Engineer: What surface of the target does the binder cover?

Analyst: A mostly helical face of a PIR superfamily protein from Erwinia, with a hydrophobic patch bordered by polar residues and loops. All structures and outcomes here are computed predictions, untested by experiment.

Engineer: The target sequence is MQNDDSKRCLNISPVKEVSACLHSSEMEKKREYNNAYTAFIKNINLNKKDFINYDDVINGISKAKEFYDGYIRNECFAFASQLIKDSPAYQGIYSQCMINFYRQRIDFYKTYDFE

The starting minibinder, our first template, is SDSIADIEDDIKRMSPEDSNALAFYLILAINNADDPDDAVDIIKKAAKQLKKESPDPVARRAYQRLIDVPRTESDPATILQFIRFIQQFLAEQR

Predicted structure:
Amino acid sequence: MQNDDSKRCLNISPVKEVSACLHSSEMEKKREYNNAYTAFIKNINLNKKDFINYDDVINGISKAKEFYDGYIRNECFAFASQLIKDSPAYQGIYSQCMINFYRQRIDFYKTYDFE
Amino acid sequence: SDSIADIEDDIKRMSPEDSNALAFYLILAINNADDPDDAVDIIKKAAKQLKKESPDPVARRAYQRLIDVPRTESDPATILQFIRFIQQFLAEQR
């Protein structure tokens, strides 16, 4: 349902321009993802006294982000590798894959409730 | 005939550049379409552009056949056949 971030690029031609559009959308979504993470951390910090194990919560969330970043880079690399390496199509599929993973994690950060 | 099998034959014989570009759009259609009819629309639009850009006569014929595939929202068998064609093509690209 929420795939407008990459679907709008399909109205562009040729493949190289579609791919460039997907890359731009990936960079924008990456920025939104990092902002969602920062806002998630800020909300935890505003409610610091409500956490018995605040340090463990923050450390776990920070480590989870590092692992998620590594996981999605490798998953999307493998997925894009169905195509000719380093082609515009390869690069575009990598970007579209990354957009989807960023969107999923943004949704997690915006909806997760520690209560 | 001008069946899905004819399209598959052309796809198998087209240039690597055309095969790669078509695979790109098939993957994007599957990942971004709201429903099967939308996926078909995305693929037909892509085929029109690919035909304009390709010097390969085998690829251009495949693209024209994709453009000409009939689409009816009330005919689930035709929609399913087209989706299975897309899935099979992607599997063969791997």

Consider Ala33→Glu with Leu50→Glu in the binder. Does predicted binding rise, fall or hold?

Analyst: It falls. Loop residue Ala33 grazes target Asn3, and Leu50 in helix 3 has no lasting contact. The glutamates only brush target Lys7, Leu10 and Val15, while binder Asp34 loses its salt bridge to Lys7 and Tyr25 leaves target Val18. The added charges may unsettle their neighbours.

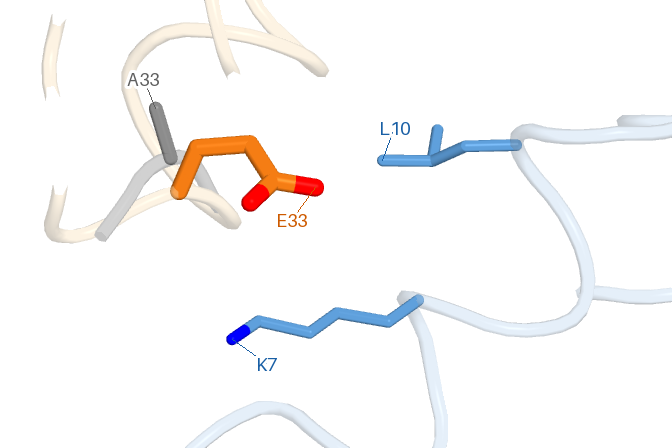
Ala33→Glu near target Lys7 and Leu10, with the old side chain gray, the new one orange and target residues blue. Throughout, dashed lines are the polar contacts of just the one model drawn; the text follows the consensus of the predictions, so the two can differ.

Engineer: Does Tyr25→Ile make this a weaker binder?

Analyst: Yes, weaker in the prediction. From helix 2, tyrosine lies against target Val15 and Val18. Isoleucine holds neither, probably because it is too short.

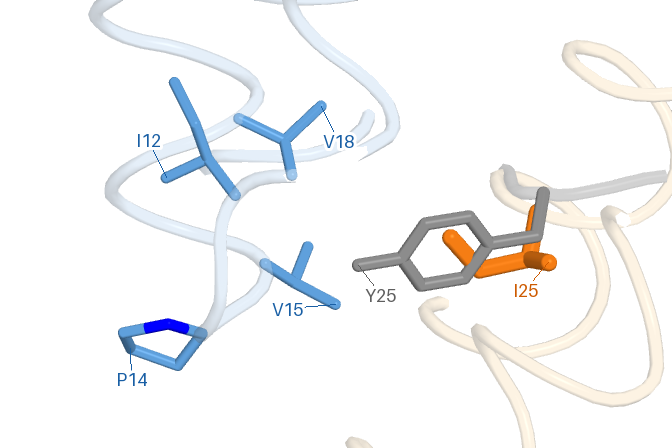
Tyr25→Ile with target Pro14, Val15 and Val18.

Engineer: Will the target be bound less tightly after Lys12→Arg and Asn31→Met?

Analyst: No, more tightly, as modelled, and this design becomes the template. Position 12 in helix 1 stays off the interface. In helix 2, Asn31 hydrogen-bonds to target Gln96; methionine rests against Gln96 and reaches target Phe79, while binder Asn32 takes up a bond to Gln96. The added hydrophobic contact plausibly helps, though neither substitution appears alone.

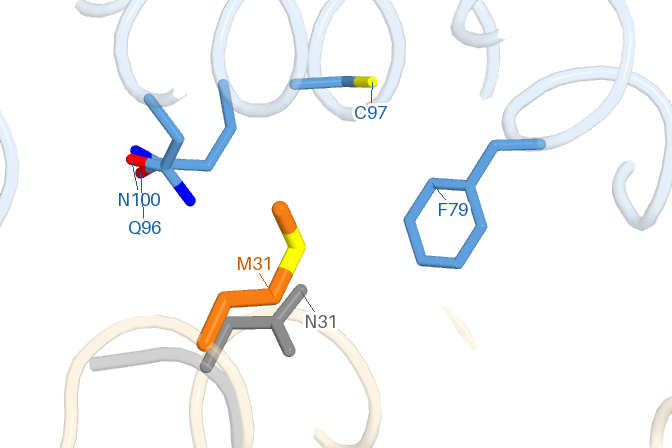
Asn31→Met with target Phe79, Gln96, Cys97 and Asn100.

Engineer: Consider Asn32→Val. Does it raise, lower or preserve binding?

Analyst: It raises predicted binding, so valine joins the template. Asparagine touches target Leu10 and hydrogen-bonds to Gln2 and Gln96; valine nestles against target Asn3, Lys7 and Gln96. Binder Ile27 gains target Leu83, and Met31 gains target Ile93 as Leu28 releases it. Snug fit seems to outweigh hydrogen bonding here.

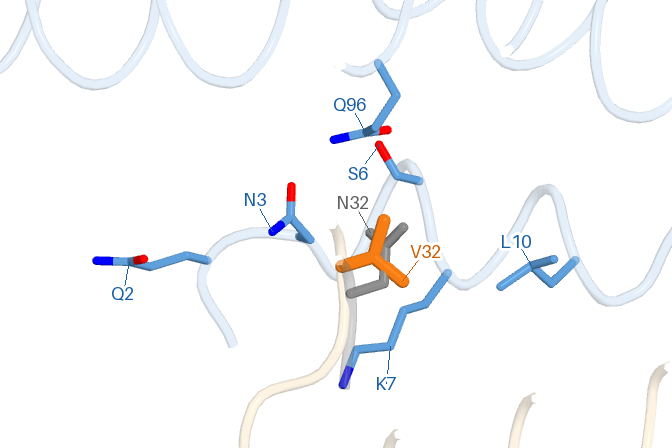
Asn32→Val with target Asn3, Lys7, Leu10 and Gln96.

Engineer: Do Leu28→Asn and Asp38→Arg weaken the binder?

Analyst: Yes, it is predicted to be far weaker. Leu28 in helix 2 sits among target Leu10, Leu22 and Gln96; asparagine keeps only Leu10. In helix 3, arginine replaces a salt bridge to target Lys7 with a like charge. Either could hurt.

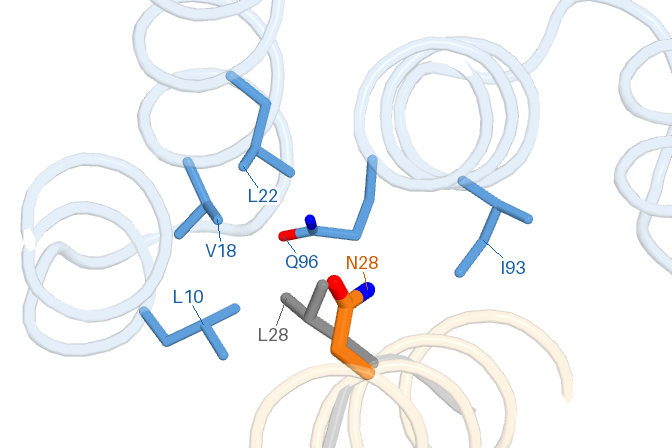
Leu28→Asn with target Leu10, Leu22 and Gln96.

Engineer: Will the target be held less tightly after Leu28→Glu and Glu53→Asp?

Analyst: Yes, much less tightly in the model. Glu28 meets target Leu10, Ile93 and Gln96 but loses Leu22, and a charge probably suits this greasy site poorly. In helix 3, the shorter Asp53 only skims target Pro14, which glutamate leans on.

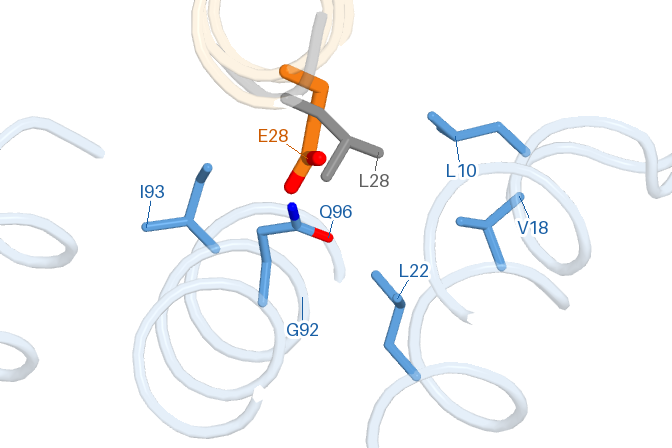
Leu28→Glu with target Leu10, Leu22, Ile93 and Gln96.

Engineer: Consider Tyr25→Thr, Met31→Ile, Asp34→Glu and Arg94→Leu. What happens to binding?

Analyst: It is expected to drop sharply. Thr25 loses target Leu10 and Val15. Ile31 keeps target Phe79 and Gln96 but misses Ile93 and Cys97. Glu34 retains the bridge to target Lys7 yet approaches the like-charged Asp4, and terminal position 94 stays unengaged. The lost packing may matter most.

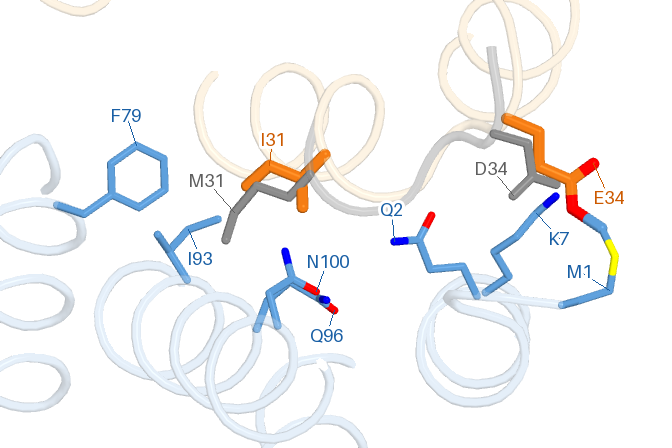
Met31→Ile and Asp34→Glu with target Lys7, Phe79, Ile93 and Gln96.

Engineer: Does Glu53→Gly make the binder weaker?

Analyst: Yes, the prediction is weaker. The contact with target Pro14 disappears with the side chain, and glycine may also loosen helix 3.

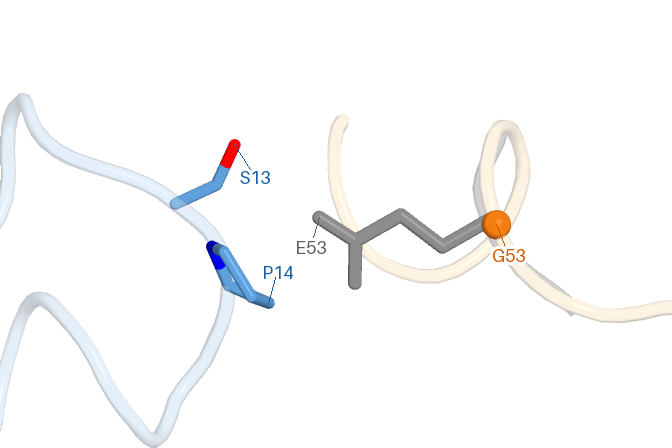
Glu53→Gly with target Ser13 and Pro14.

Engineer: Will the target be bound less tightly after Asp38→Glu, Lys45→Arg, Ile83→Leu and Gln87→Leu?

Analyst: No, about equally tightly by prediction, so the template stays. Glu38 preserves the bridge to target Lys7. Arg45 in helix 3 drops a hydrogen bond to target Asn11, and both new leucines in helix 5 lose touch with target Gln82. Binder Arg94 bonds to Gln82's backbone and Asn20 gains target Leu83, perhaps compensating.

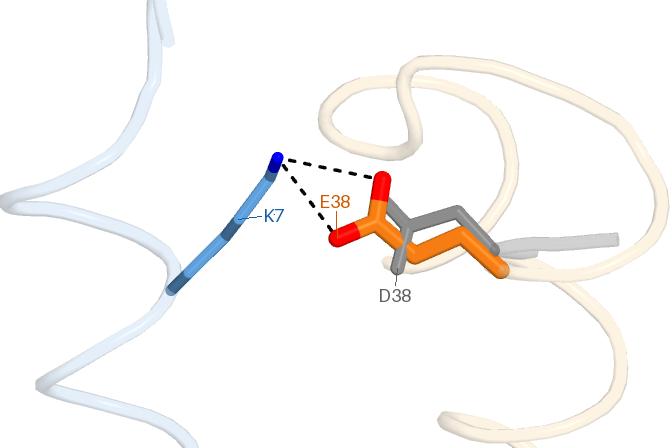
Asp38→Glu with target Lys7.

Engineer: Consider Ile30→Leu. Does binding rise, fall or hold?

Analyst: Computed binding holds, and the template is unchanged. Although in helix 2, neither side chain engages the target.

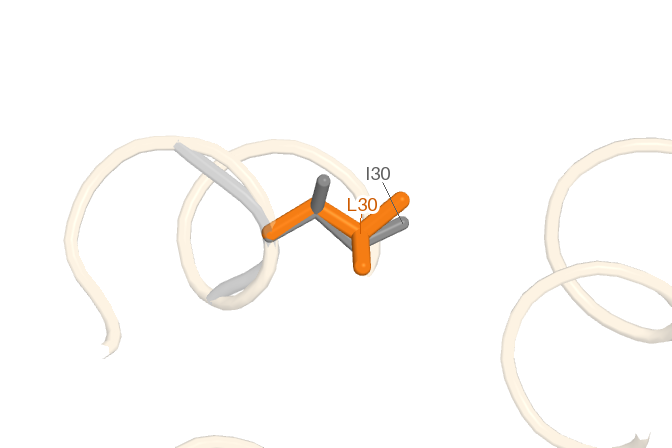
Ile30→Leu, with no target residue close enough to draw.

Engineer: Does Ser3→Leu weaken the binder?

Analyst: No, predicted binding is about the same, and serine stays. This helix 1 position is away from the target either way.

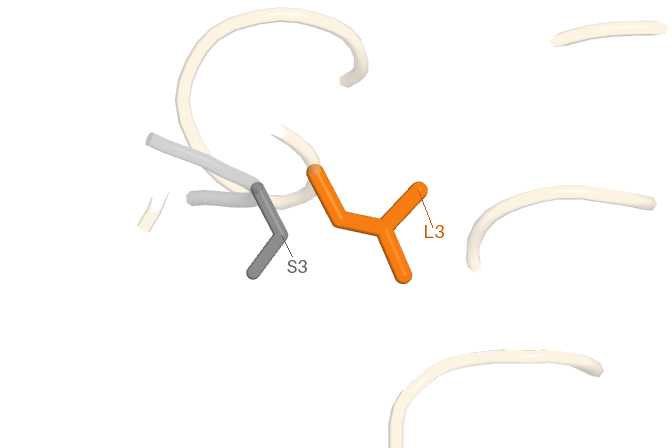
Ser3→Leu, with no target residue near enough to show.

Engineer: Will the target be held less tightly after Phe24→Lys, Met31→Glu, Val32→His and Arg94→Ile?

Analyst: Yes, far less tightly in the prediction, with no reliable placement of the binder, so new contacts are unknown. In the template, Phe24 of helix 2 fills a site lined by target Val15, Val18, Leu22, Ala89, Gly92 and Ile93. Charges there and at Met31 would presumably be costly to bury.

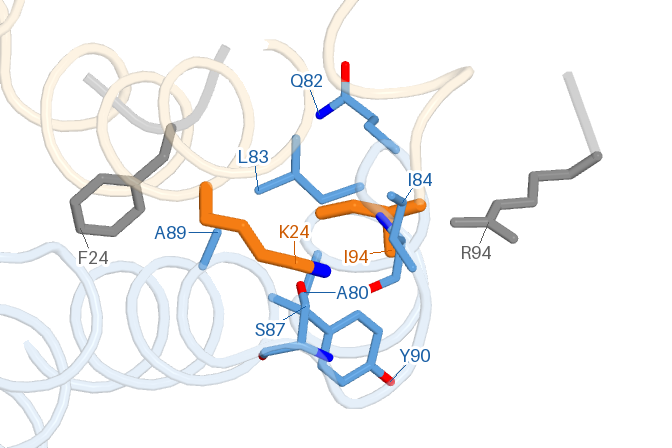
Phe24→Lys and Arg94→Ile, laid onto the earlier design's pose, with target Gln82, Leu83, Ile84 and Ala89.

Engineer: Consider Ile27→Val, Glu53→Ser, Leu90→Val and Arg94→Glu. Which way does binding go?

Analyst: Down, as modelled. The smaller Val27 in helix 2 keeps target Phe79 and Ile93 but loses Leu83. Ser53 leaves target Pro14, Val90 in helix 5 shifts from target Ile84 to Gln82 and Leu83, and Glu94 remains unengaged. Shortened side chains probably loosen the fit.

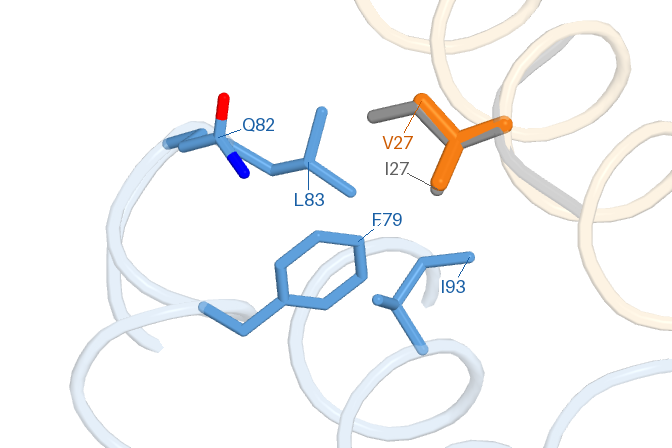
Ile27→Val with target Phe79, Leu83 and Ile93.

Engineer: Do Pro16→Arg, Ala21→Asp, Lys45→Leu and Gln87→Arg make a weaker binder?

Analyst: No, a stronger one by prediction, and all enter the template. In helix 2, Arg16 and Asp21 turn glancing contacts with target Ile84 and Val15, respectively, into firmer ones. Arg87 keeps the hydrogen bond to target Gln82, while Leu45 gives up the one to target Asn11. Closer packing at the rim may help, but no substitution is isolated.

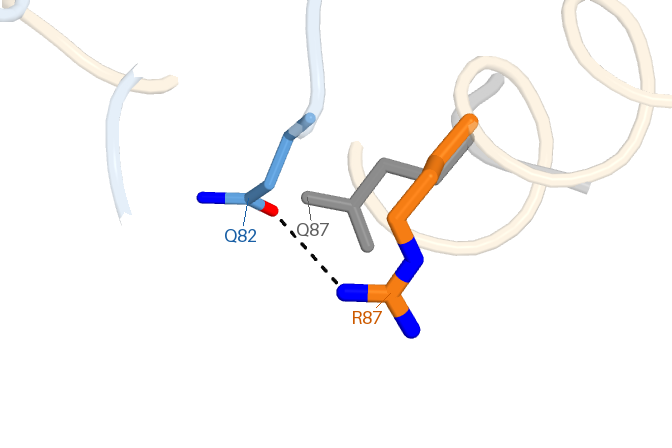
Gln87→Arg with target Gln82.

Engineer: Will the target be bound less tightly after Ala23→Pro?

Analyst: Yes, far less tightly in the model, which finds no dependable binding arrangement. Alanine only grazes target Leu83, but proline lacks the backbone hydrogen a helix needs and likely distorts helix 2 beside Phe24.

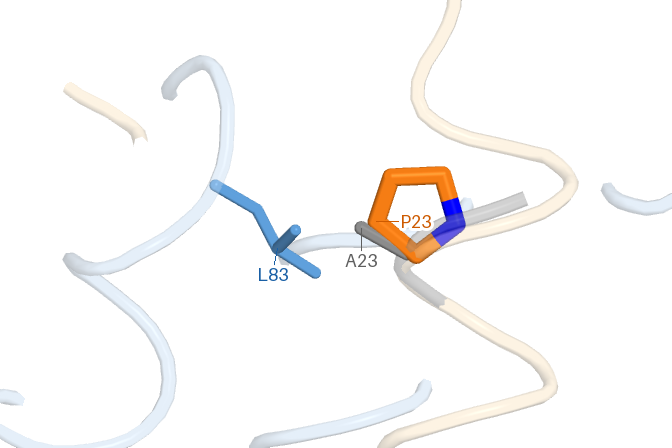
Ala23→Pro with target Leu83.

Engineer: Consider Ala46→Met with Ile86→Ala. Is binding raised, lowered or preserved?

Analyst: Lowered, in the prediction. Met46 in helix 3 newly reaches target Leu10, but binder Ile27 loses target Leu83. Position 86 in helix 5 has no lasting target contact either way; shrinking it might weaken the binder's own packing, though the contacts leave the cause unclear.

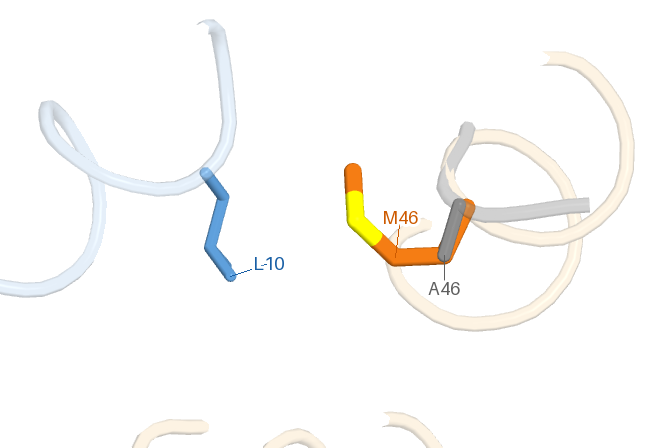
Ala46→Met with target Leu10.

Engineer: Do Arg16→Asn, Ile27→Met, Asp34→Ala and Arg87→Glu weaken the binder?

Analyst: Yes, it is predicted to be weaker. Asn16 only brushes target Ile84, Met27 loses target Phe79, Ala34 cannot bridge to target Lys7, and Glu87 lets go of target Gln82. Any of these could contribute.

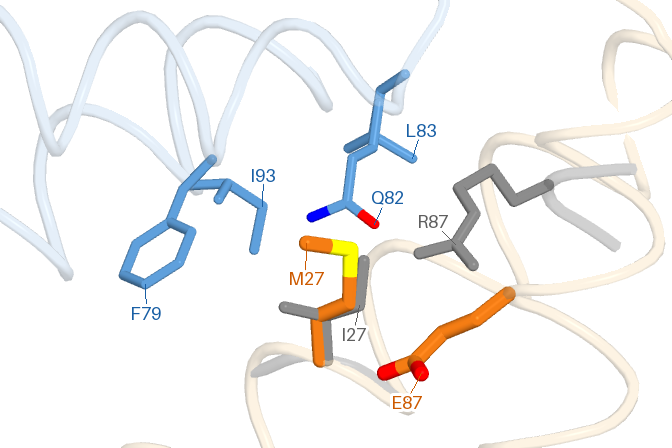
Ile27→Met and Arg87→Glu with target Phe79, Gln82, Leu83 and Ile93.

Engineer: Will the target be held less tightly after Pro55→Thr?

Analyst: No, about as tightly, as computed, so proline stays. Neither residue in this loop engages the target.

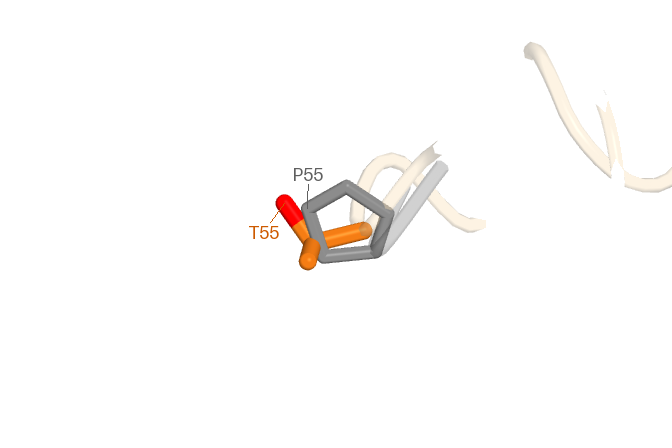
Pro55→Thr, with no target residue close enough to draw.

Engineer: Which design is best overall?

Analyst: The one carrying Lys12→Arg, Pro16→Arg, Ala21→Asp, Asn31→Met, Asn32→Val, Lys45→Leu and Gln87→Arg. It is predicted to bind far better than the start, with a confidently modelled interface. Its sequence is SDSIADIEDDIRRMSREDSNDLAFYLILAIMVADDPDDAVDIIKLAAKQLKKESPDPVARRAYQRLIDVPRTESDPATILQFIRFIRQFLAEQR

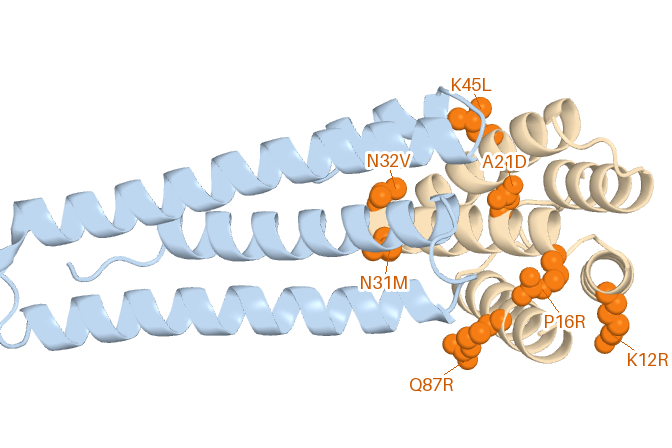
The whole final complex, target pale blue and binder pale orange, with side chains that differ from the start as orange spheres.

Engineer: What does this target want from a binder?

Analyst: The predictions favor an unbroken helix 2 presenting hydrophobic side chains: Phe24 and Leu28 toward the patch around target Leu22, a large Tyr25 reaching target Val15, Ile27 and Met31 against target Phe79 and Ile93, and a compact Val32 beside target Gln96.

At the rim, they favor acids at binder positions 34 and 38 for target Lys7, a side chain as long as Glu53 for target Pro14, and a hydrogen-bonding Arg87 for target Gln82. Binder Asn20, never varied, bonds to target Ser87 and the backbone of Ile84, which binder Arg16 and Leu90 also touch.

They disfavor proline within helix 2, shorter side chains at 25 or 53, and charged or polar replacements at 24 or 28, though that last lesson rests on combined substitutions.